Target, a DUF4935 domain-containing protein from Cyanophyceae: MNIYVETNFVLELVFQQEQFASCEQILQLCEAGQAQMIIPAYSLAEPHEKLTRQAKSRRDLQQILNNELRQLARTASYTTRINSIRDIESLLVQSSGEERQRFVDYRERFLKSAEVIALTVNILSEAANMKILTI

Starting design, a minibinder of 92 residues: GISAADLLRIVLAILEAQLASSGGSDSEVIKALIKLVKKAIDEVEEDDDDDDVEVTVVFSKTKKGGLVITLRFRNKKDDDDSGFYIIIIMNN

Predicted starting complex, target first:
Amino acid sequence: MNIYVETNFVLELVFQQEQFASCEQILQLCEAGQAQMIIPAYSLAEPHEKLTRQAKSRRDLQQILNNELRQLARTASYTTRINSIRDIESLLVQSSGEERQRFVDYRERFLKSAEVIALTVNILSEAANMKILTI
Amino acid sequence: GISAADLLRIVLAILEAQLASSGGSDSEVIKALIKLVKKAIDEVEEDDDDDDVEVTVVFSKTKKGGLVITLRFRNKKDDDDSGFYIIIIMNN
Repeated sequence: MNIYVETNFVLELVFQQEQFASCEQILQLCEAGQAQMIIPAYSLAEPHEKLTRQAKSRRDLQQILNNELRQLARTASYTTRINSIRDIESLLVQSSGEERQRFVDYRERFLKSAEVIALTVNILSEAANMKILTI
Repeated sequence: GISAADLLRIVLAILEAQLASSGGSDSEVIKALIKLVKKAIDEVEEDDDDDDVEVTVVFSKTKKGGLVITLRFRNKKDDDDSGFYIIIIMNN
């Protein structure tokens, strides 16, 4: 059995989203040789670019929040409420570092266990008889 | 009409039939795929008033007659993401 995956399968693992447990189990079974995982080379590169853009967005938001919190901190009655906003700011910074480390670790696991292909042309030509049912 | 859950139940029935005929090392992978599809059915059925979930199921064959199942889950509210995509290629 061959299982083809792409960038969003990698991102599901990196972001630990709703299908994370199933995707992790499928990857582990492929690592054990129970099926052959196939992944295009660009799917091991694209997550880095998405993580980089997301980190920039979070840093820009952090700067805006920091400027506003500095203004609000001049009012003593806001000090306690500012502390919960600082927790959100810390999460924005820390989450990017965690996600990058998870991507590095998952990329290594894919490189060791999956067949990395240069293009997806074979899958596209096999899909020529596709019927799409959309709800 | 055909609902997203109905399409996923067709995939589930195919995977369960494949599991029943499996005598080999790929049975655990088929069980993991069944769990993935069951979770997707549960998610689709719990969201009654949300039209932002799109499920695409495509059935095709390889030149050697192997079954190919393409699954795509897409959240219409997600502005920059194409959604979750997996292709299962069963050998003949």

The site on the target included a strand near the N terminus (N2 to Y4), helical residues such as E12, S22 and I26, the loop from Q17 to Q19, and a C-terminal strand (M130 to T134) followed by I135. The structures and outcomes described here were all computed, and none was confirmed by experiment.

Each design was made from the current lead and compared with it. Replacements always refer to the binder. The first lead was the starting design, which could not be placed reliably on the target, so its residues had no assignable contacts.

## Design 1: positions 36 and 86

L36->F + I86->P changed the binder's second helix and third strand, where neither original residue had a known partner. Predicted binding came out weaker than for the current lead, and the binder still had no definite position. Proline lacks an amide hydrogen and often disrupts strands, but its effect could not be separated from that of the larger phenylalanine.

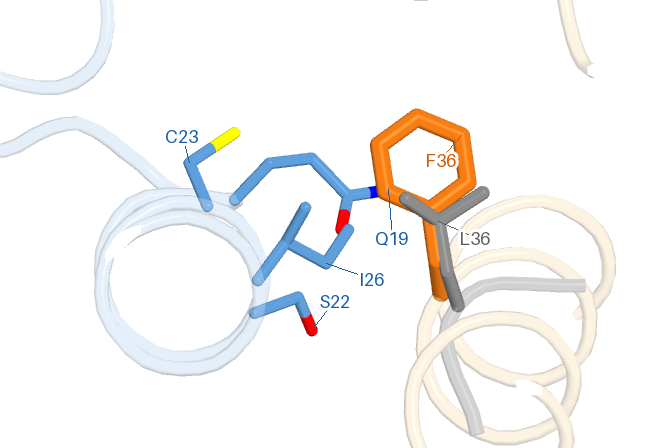
L36->F is shown with target Q19, S22, C23 and I26, with the old side chain in gray, the new one in orange and the target's residues in blue. The close-ups each come from a single predicted structure, whose polar contacts are dashed; only those that persist from model to model count as bonds in the text.

## Design 2: positions 43 and 87

E43->D + I87->H shortened an acidic side chain in the second helix and put an imidazole ring in the third strand. Neither old residue had defined contacts. This binder was predicted to match the current lead, which was retained.

In the new model, H87 lay against target Y4 and shared a backbone hydrogen bond with it. D43 hydrogen-bonded to target Q19 but also sat near the negative charge of target E18. Repulsion may have offset some benefit of these contacts.

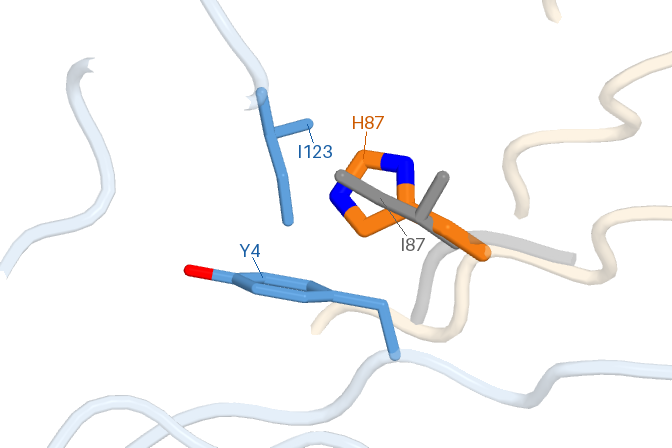
I87->H is shown with target Y4 and I123.

## Design 3: positions 36 and 84

L36->N + F84->M made a helix position polar and exchanged a ring in the third strand for a flexible chain. With the lead still unplaced, neither had a known contact to lose. The pair appeared detrimental to predicted binding. No reliable arrangement emerged to explain why, although both losing designs so far had given up L36.

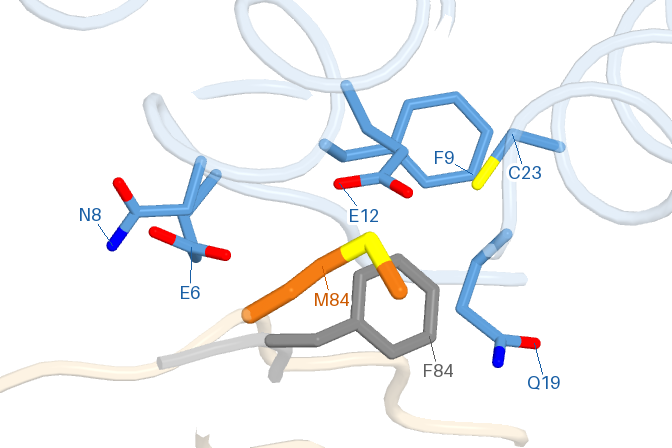
F84->M is shown with target E6, N8, F9, E12, Q19 and C23.

## Design 4: positions 25 and 40

S25->T + A40->D altered a loop serine and an alanine in the second helix, both without established partners. Modelled binding was weaker than for the current lead. The position of the binder remained uncertain. Aspartate favors helices less than alanine does, which offered one possible explanation.

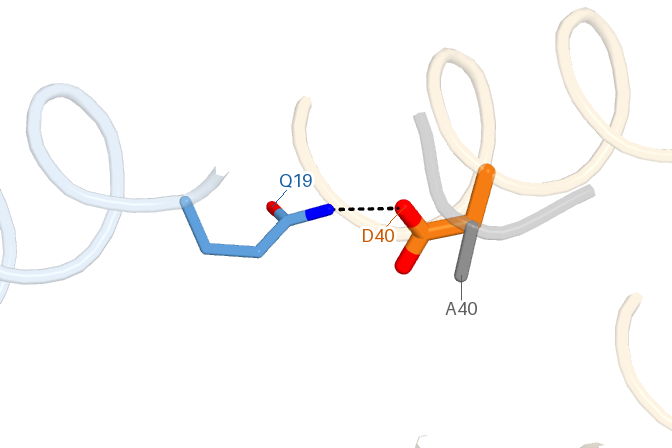
A40->D is shown with target Q19.

## Design 5: position 7

L7->Y introduced a large aromatic residue into the first helix, where the leucine had no assigned contact. The resulting binder underperformed the current lead in the prediction. Tyrosine acquired no dependable partner either, so the contacts did not explain the loss.

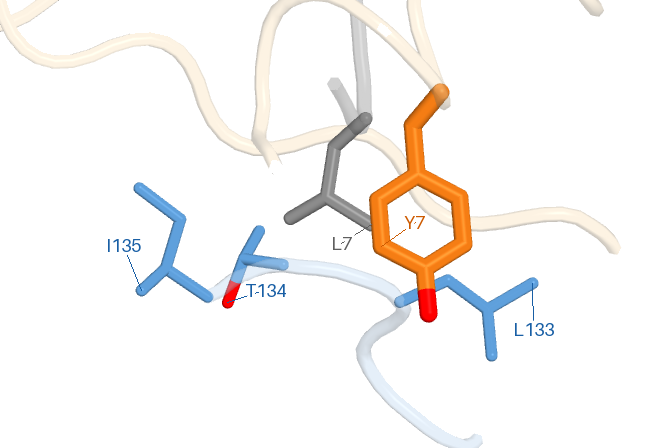
L7->Y is shown with target L133, T134 and I135.

## Design 6: position 28

E28->V removed a charge from the second helix, at a position with no defined target contact. The replacement appeared harmful to computed binding. The complex stayed unresolved. Valine branches close to the backbone and suits helices less well than glutamate, but the lost charge could equally have mattered.

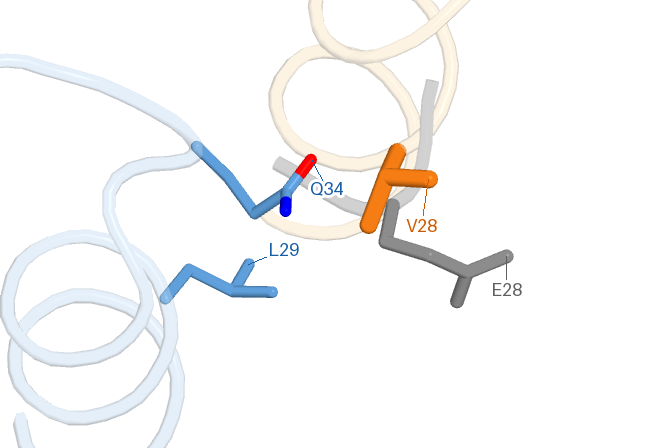
E28->V is shown with target L29 and Q34.

## Design 7: position 28 again

E28->Y exchanged the same glutamate, still without a known partner, for an aromatic residue. Binding was predicted to be weaker than for the current lead, and again no contacts could be assigned. Since two very different uncharged residues had both lost ground, the glutamate itself may have been useful in the starting sequence.

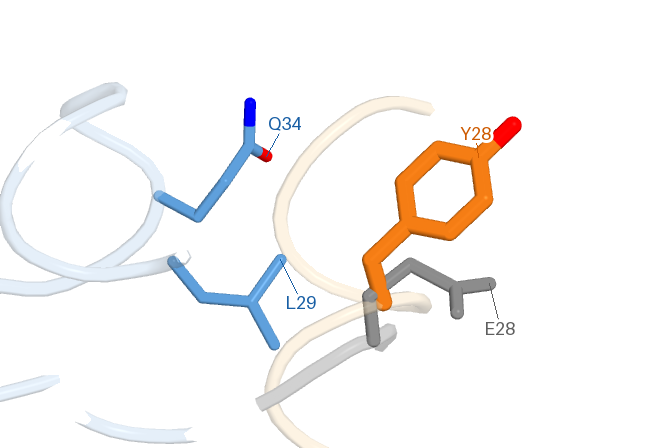
E28->Y is shown with target L29 and Q34.

## Design 8: position 35

K35->H replaced a lysine of the second helix that had no identified partner. The histidine variant was expected to bind about as well as the current lead and was not adopted. It too lacked a settled position, so the tie revealed little about the interface.

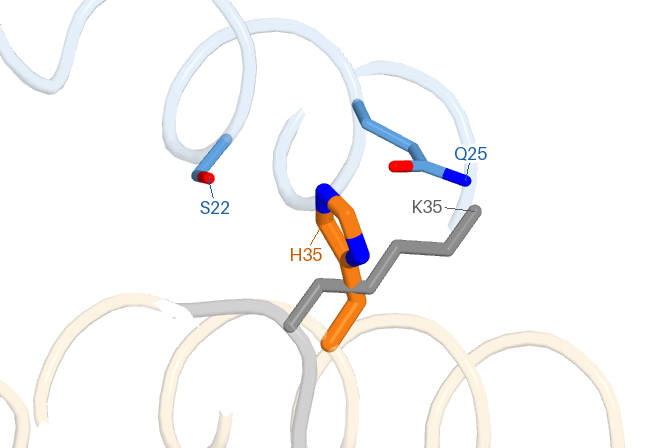
K35->H is shown with target S22 and Q25.

## Design 9: positions 7 and 60

L7->V + S60->N shortened a side chain in the first helix and enlarged one in the first strand. The contacts of both old residues were unknown. Together the replacements appeared unfavorable for predicted binding. The model gave no trustworthy interface from which to infer a cause, and the starting design remained the lead.

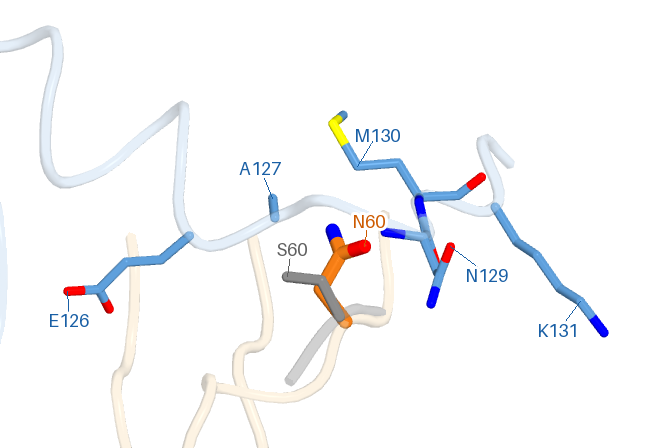
S60->N is shown with target E126, A127, N129, M130 and K131.

## Design 10: positions 2 and 59

I2->L + F59->L placed leucines in the N-terminal loop and the first strand, where the old residues had no defined contacts. Predicted binding came out stronger than for the current lead, and this design took its place.

The binder now adopted a definite position. L2 rested against target I135, while L59 only grazed target M130 and K131. A smaller residue at 59 may have eased the approach of the first strand to the target's C-terminal strand, but the contribution of each leucine was not isolated.

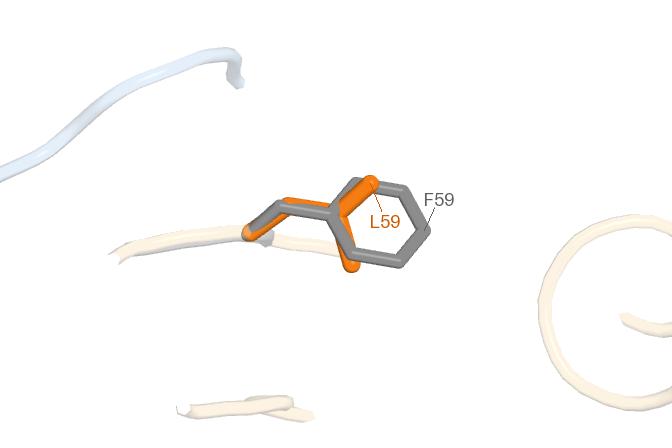
F59->L is shown, with no target residue close enough to be drawn.

## Design 11: positions 7 and 59

L7->F + L59->F added an aromatic ring to the first helix and restored the original residue in the first strand. In the lead, L7 touched target I135, and L59 made slight contact with target M130 and K131. This binder was predicted to underperform the current lead by a wide margin and was discarded.

It no longer had a reliable position on the target. Either ring might have crowded the approach to the target's C terminus. Every design that replaced L7, whether with a larger or a smaller residue, had fared worse, so the return of F59 could not take the blame alone.

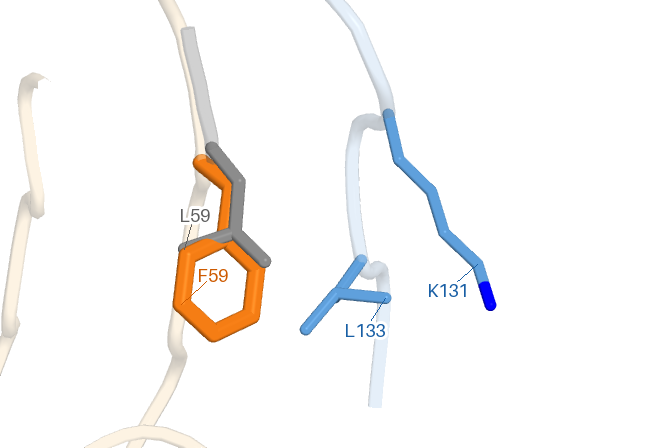
L59->F is shown with target K131 and L133.

## Design 12: positions 75 and 89

N75->R + I89->V changed the second and third strands. N75 had no persistent target contact, whereas I89 leaned on target N2 and formed a backbone hydrogen bond with it. The pair appeared highly beneficial to predicted binding, and the design became the current lead.

R75 formed a salt bridge with target E12, plausibly because arginine supplied the reach and positive charge that asparagine lacked. V89 kept the backbone bond to target N2 but now nestled against target Y4. Elsewhere, binder L36, L59 and F84 gained contacts with target I26, L133 and Q19, respectively. Binder K39 lost a salt bridge to target E18, G83 lost a hydrogen bond to target N8, and F84 left target F9. The gain therefore probably reflected a wider adjustment of the interface, and could not be credited to either replacement alone.

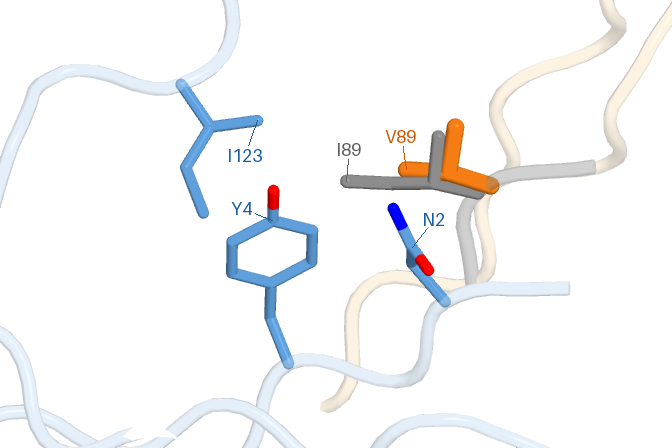
I89->V is shown with target N2, Y4 and I123.

## Design 13: positions 39 and 43

K39->M + E43->S removed two charges from successive turns of the second helix. K39 lay against target E18 and Q19, and E43 touched target E18 despite their like charges. Computed binding was weaker than for the current lead, so neither replacement was kept.

S43 hydrogen-bonded to target E18, but M39 merely brushed target E18, Q19 and S22. Binder L36 traded a backbone hydrogen bond to target Q19 for side-chain contact, while L2 and L59 lost their contacts with target I135 and L133. Relieving the apparent repulsion was not enough, perhaps because methionine offered little to this polar patch.

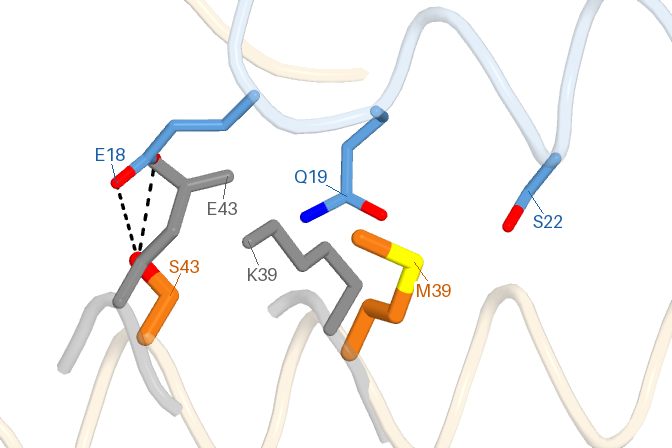
K39->M + E43->S is shown with target E18, Q19 and S22.

## Design 14: position 39

K39->S shortened the lysine that lay against target E18 and Q19, this time leaving binder E43 in place. The serine variant was predicted to outbind the current lead and replaced it.

S39 hydrogen-bonded to target Q19 through both its backbone and its side chain. Binder A40 and E43 also gained hydrogen bonds to that glutamine, and L36 exchanged its backbone bond to it for side-chain contact. Binder L2 and E28 lost their contacts with target I135 and L29. A short polar residue probably let the glutamine settle against the helix in a way that the longer lysine and methionine did not.

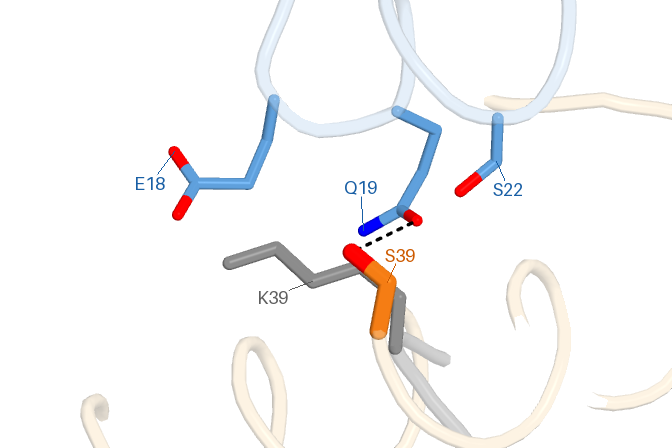
K39->S is shown with target E18, Q19 and S22.

## Design 15: position 84

F84->V removed the ring that rested on target Q19 from the third strand. The replacement appeared inconsequential for predicted binding, and the lead was unchanged.

V84 touched both target E12 and Q19. Binder R75 gained a hydrogen bond to target Q17, while Y85 lost its backbone hydrogen bond to target E6. These changes may have balanced, and the position did not seem to require an aromatic residue.

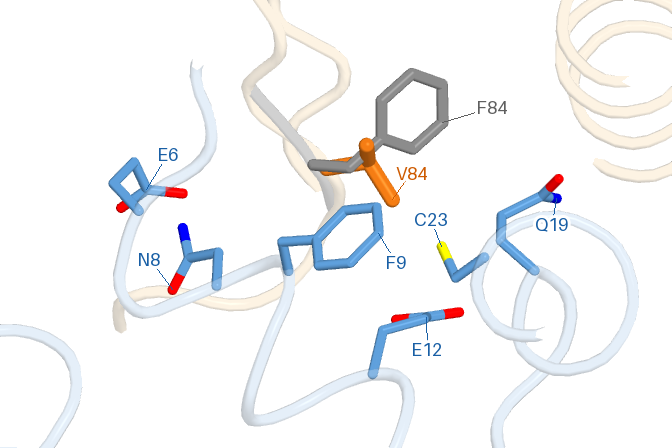
F84->V is shown with target E6, N8, F9, E12, Q19 and C23.

## Design 16: positions 35 and 87

K35->N + I87->T changed the second helix and third strand. K35 only skimmed target S22 and Q25. I87 shared a backbone hydrogen bond with target Y4 and contacted both that residue and target I123. Modelled binding came out about equal to that of the current lead, which was retained.

N35 gained a hydrogen bond to target Q25. T87 preserved the interactions with target Y4 but no longer reached target I123. Binder L59 lost its backbone bond to target L133, and K63 and V68 lost contact with target N129 and M130. The new polar contact may have compensated for these losses.

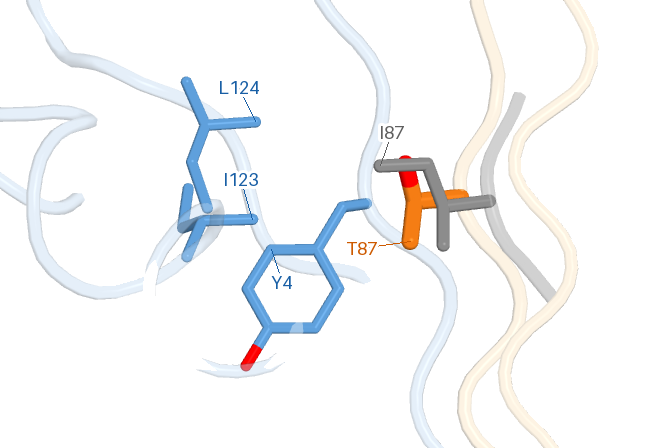
I87->T is shown with target Y4, I123 and L124.

## The final design and its interface

The best binder was design 14, which carried I2->L + F59->L + N75->R + I89->V + K39->S. It was predicted to bind far better than the starting design, with a confidently modelled interface.

Final sequence: GLSAADLLRIVLAILEAQLASSGGSDSEVIKALIKLVKSAIDEVEEDDDDDDVEVTVVLSKTKKGGLVITLRFRRKKDDDDSGFYIIIVMNN

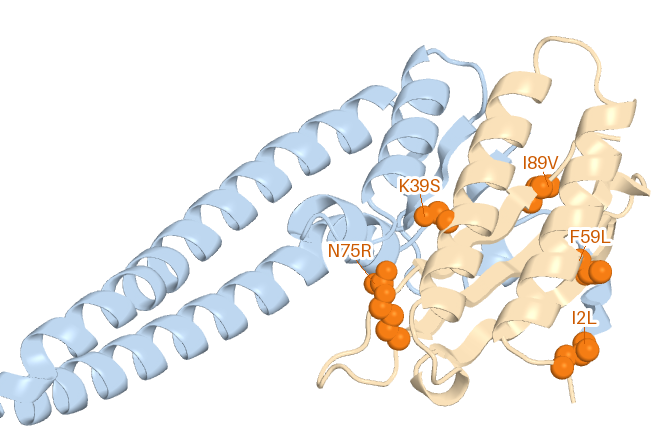
The whole final complex is shown with the target in pale blue, the binder in pale orange and the side chains that differ from the start as orange spheres.

The predictions favored a binder that paired with two target strands through backbone hydrogen bonds. Binder I87 and V89 paired with target Y4 and N2, while L59, K61 and K63 paired with target L133, K131 and N129. The successful designs had medium or small aliphatic residues at 59 and 89, although each was introduced alongside another replacement. Hydrophobic side chains filled in around the strands: binder V29, L33, L36 and I86 covered a surface including target M1, I3, V5, I26 and L29, and I10, V57 and L59 met target I135. These contacts described the model, and most were never tested individually.

At the polar part of the site, the predictions favored serine at 39, with A40 and E43 joining it around target Q19. They were also consistent with a long, positive side chain at 75 facing target E12. Binder D80 formed a further, untested salt bridge with target K50. Positions 35, 84 and 87 seemed more tolerant, with several replacements giving no net change.

The changes to avoid, according to these predictions, were long side chains at 39, replacement of L7, and the combination of aromatic residues at 7 and 59. Replacing E28 or L36, or introducing aspartate at 40 or proline at 86, also accompanied weaker predicted binding, but that evidence came from binders with no settled position and, except at 28, from paired replacements.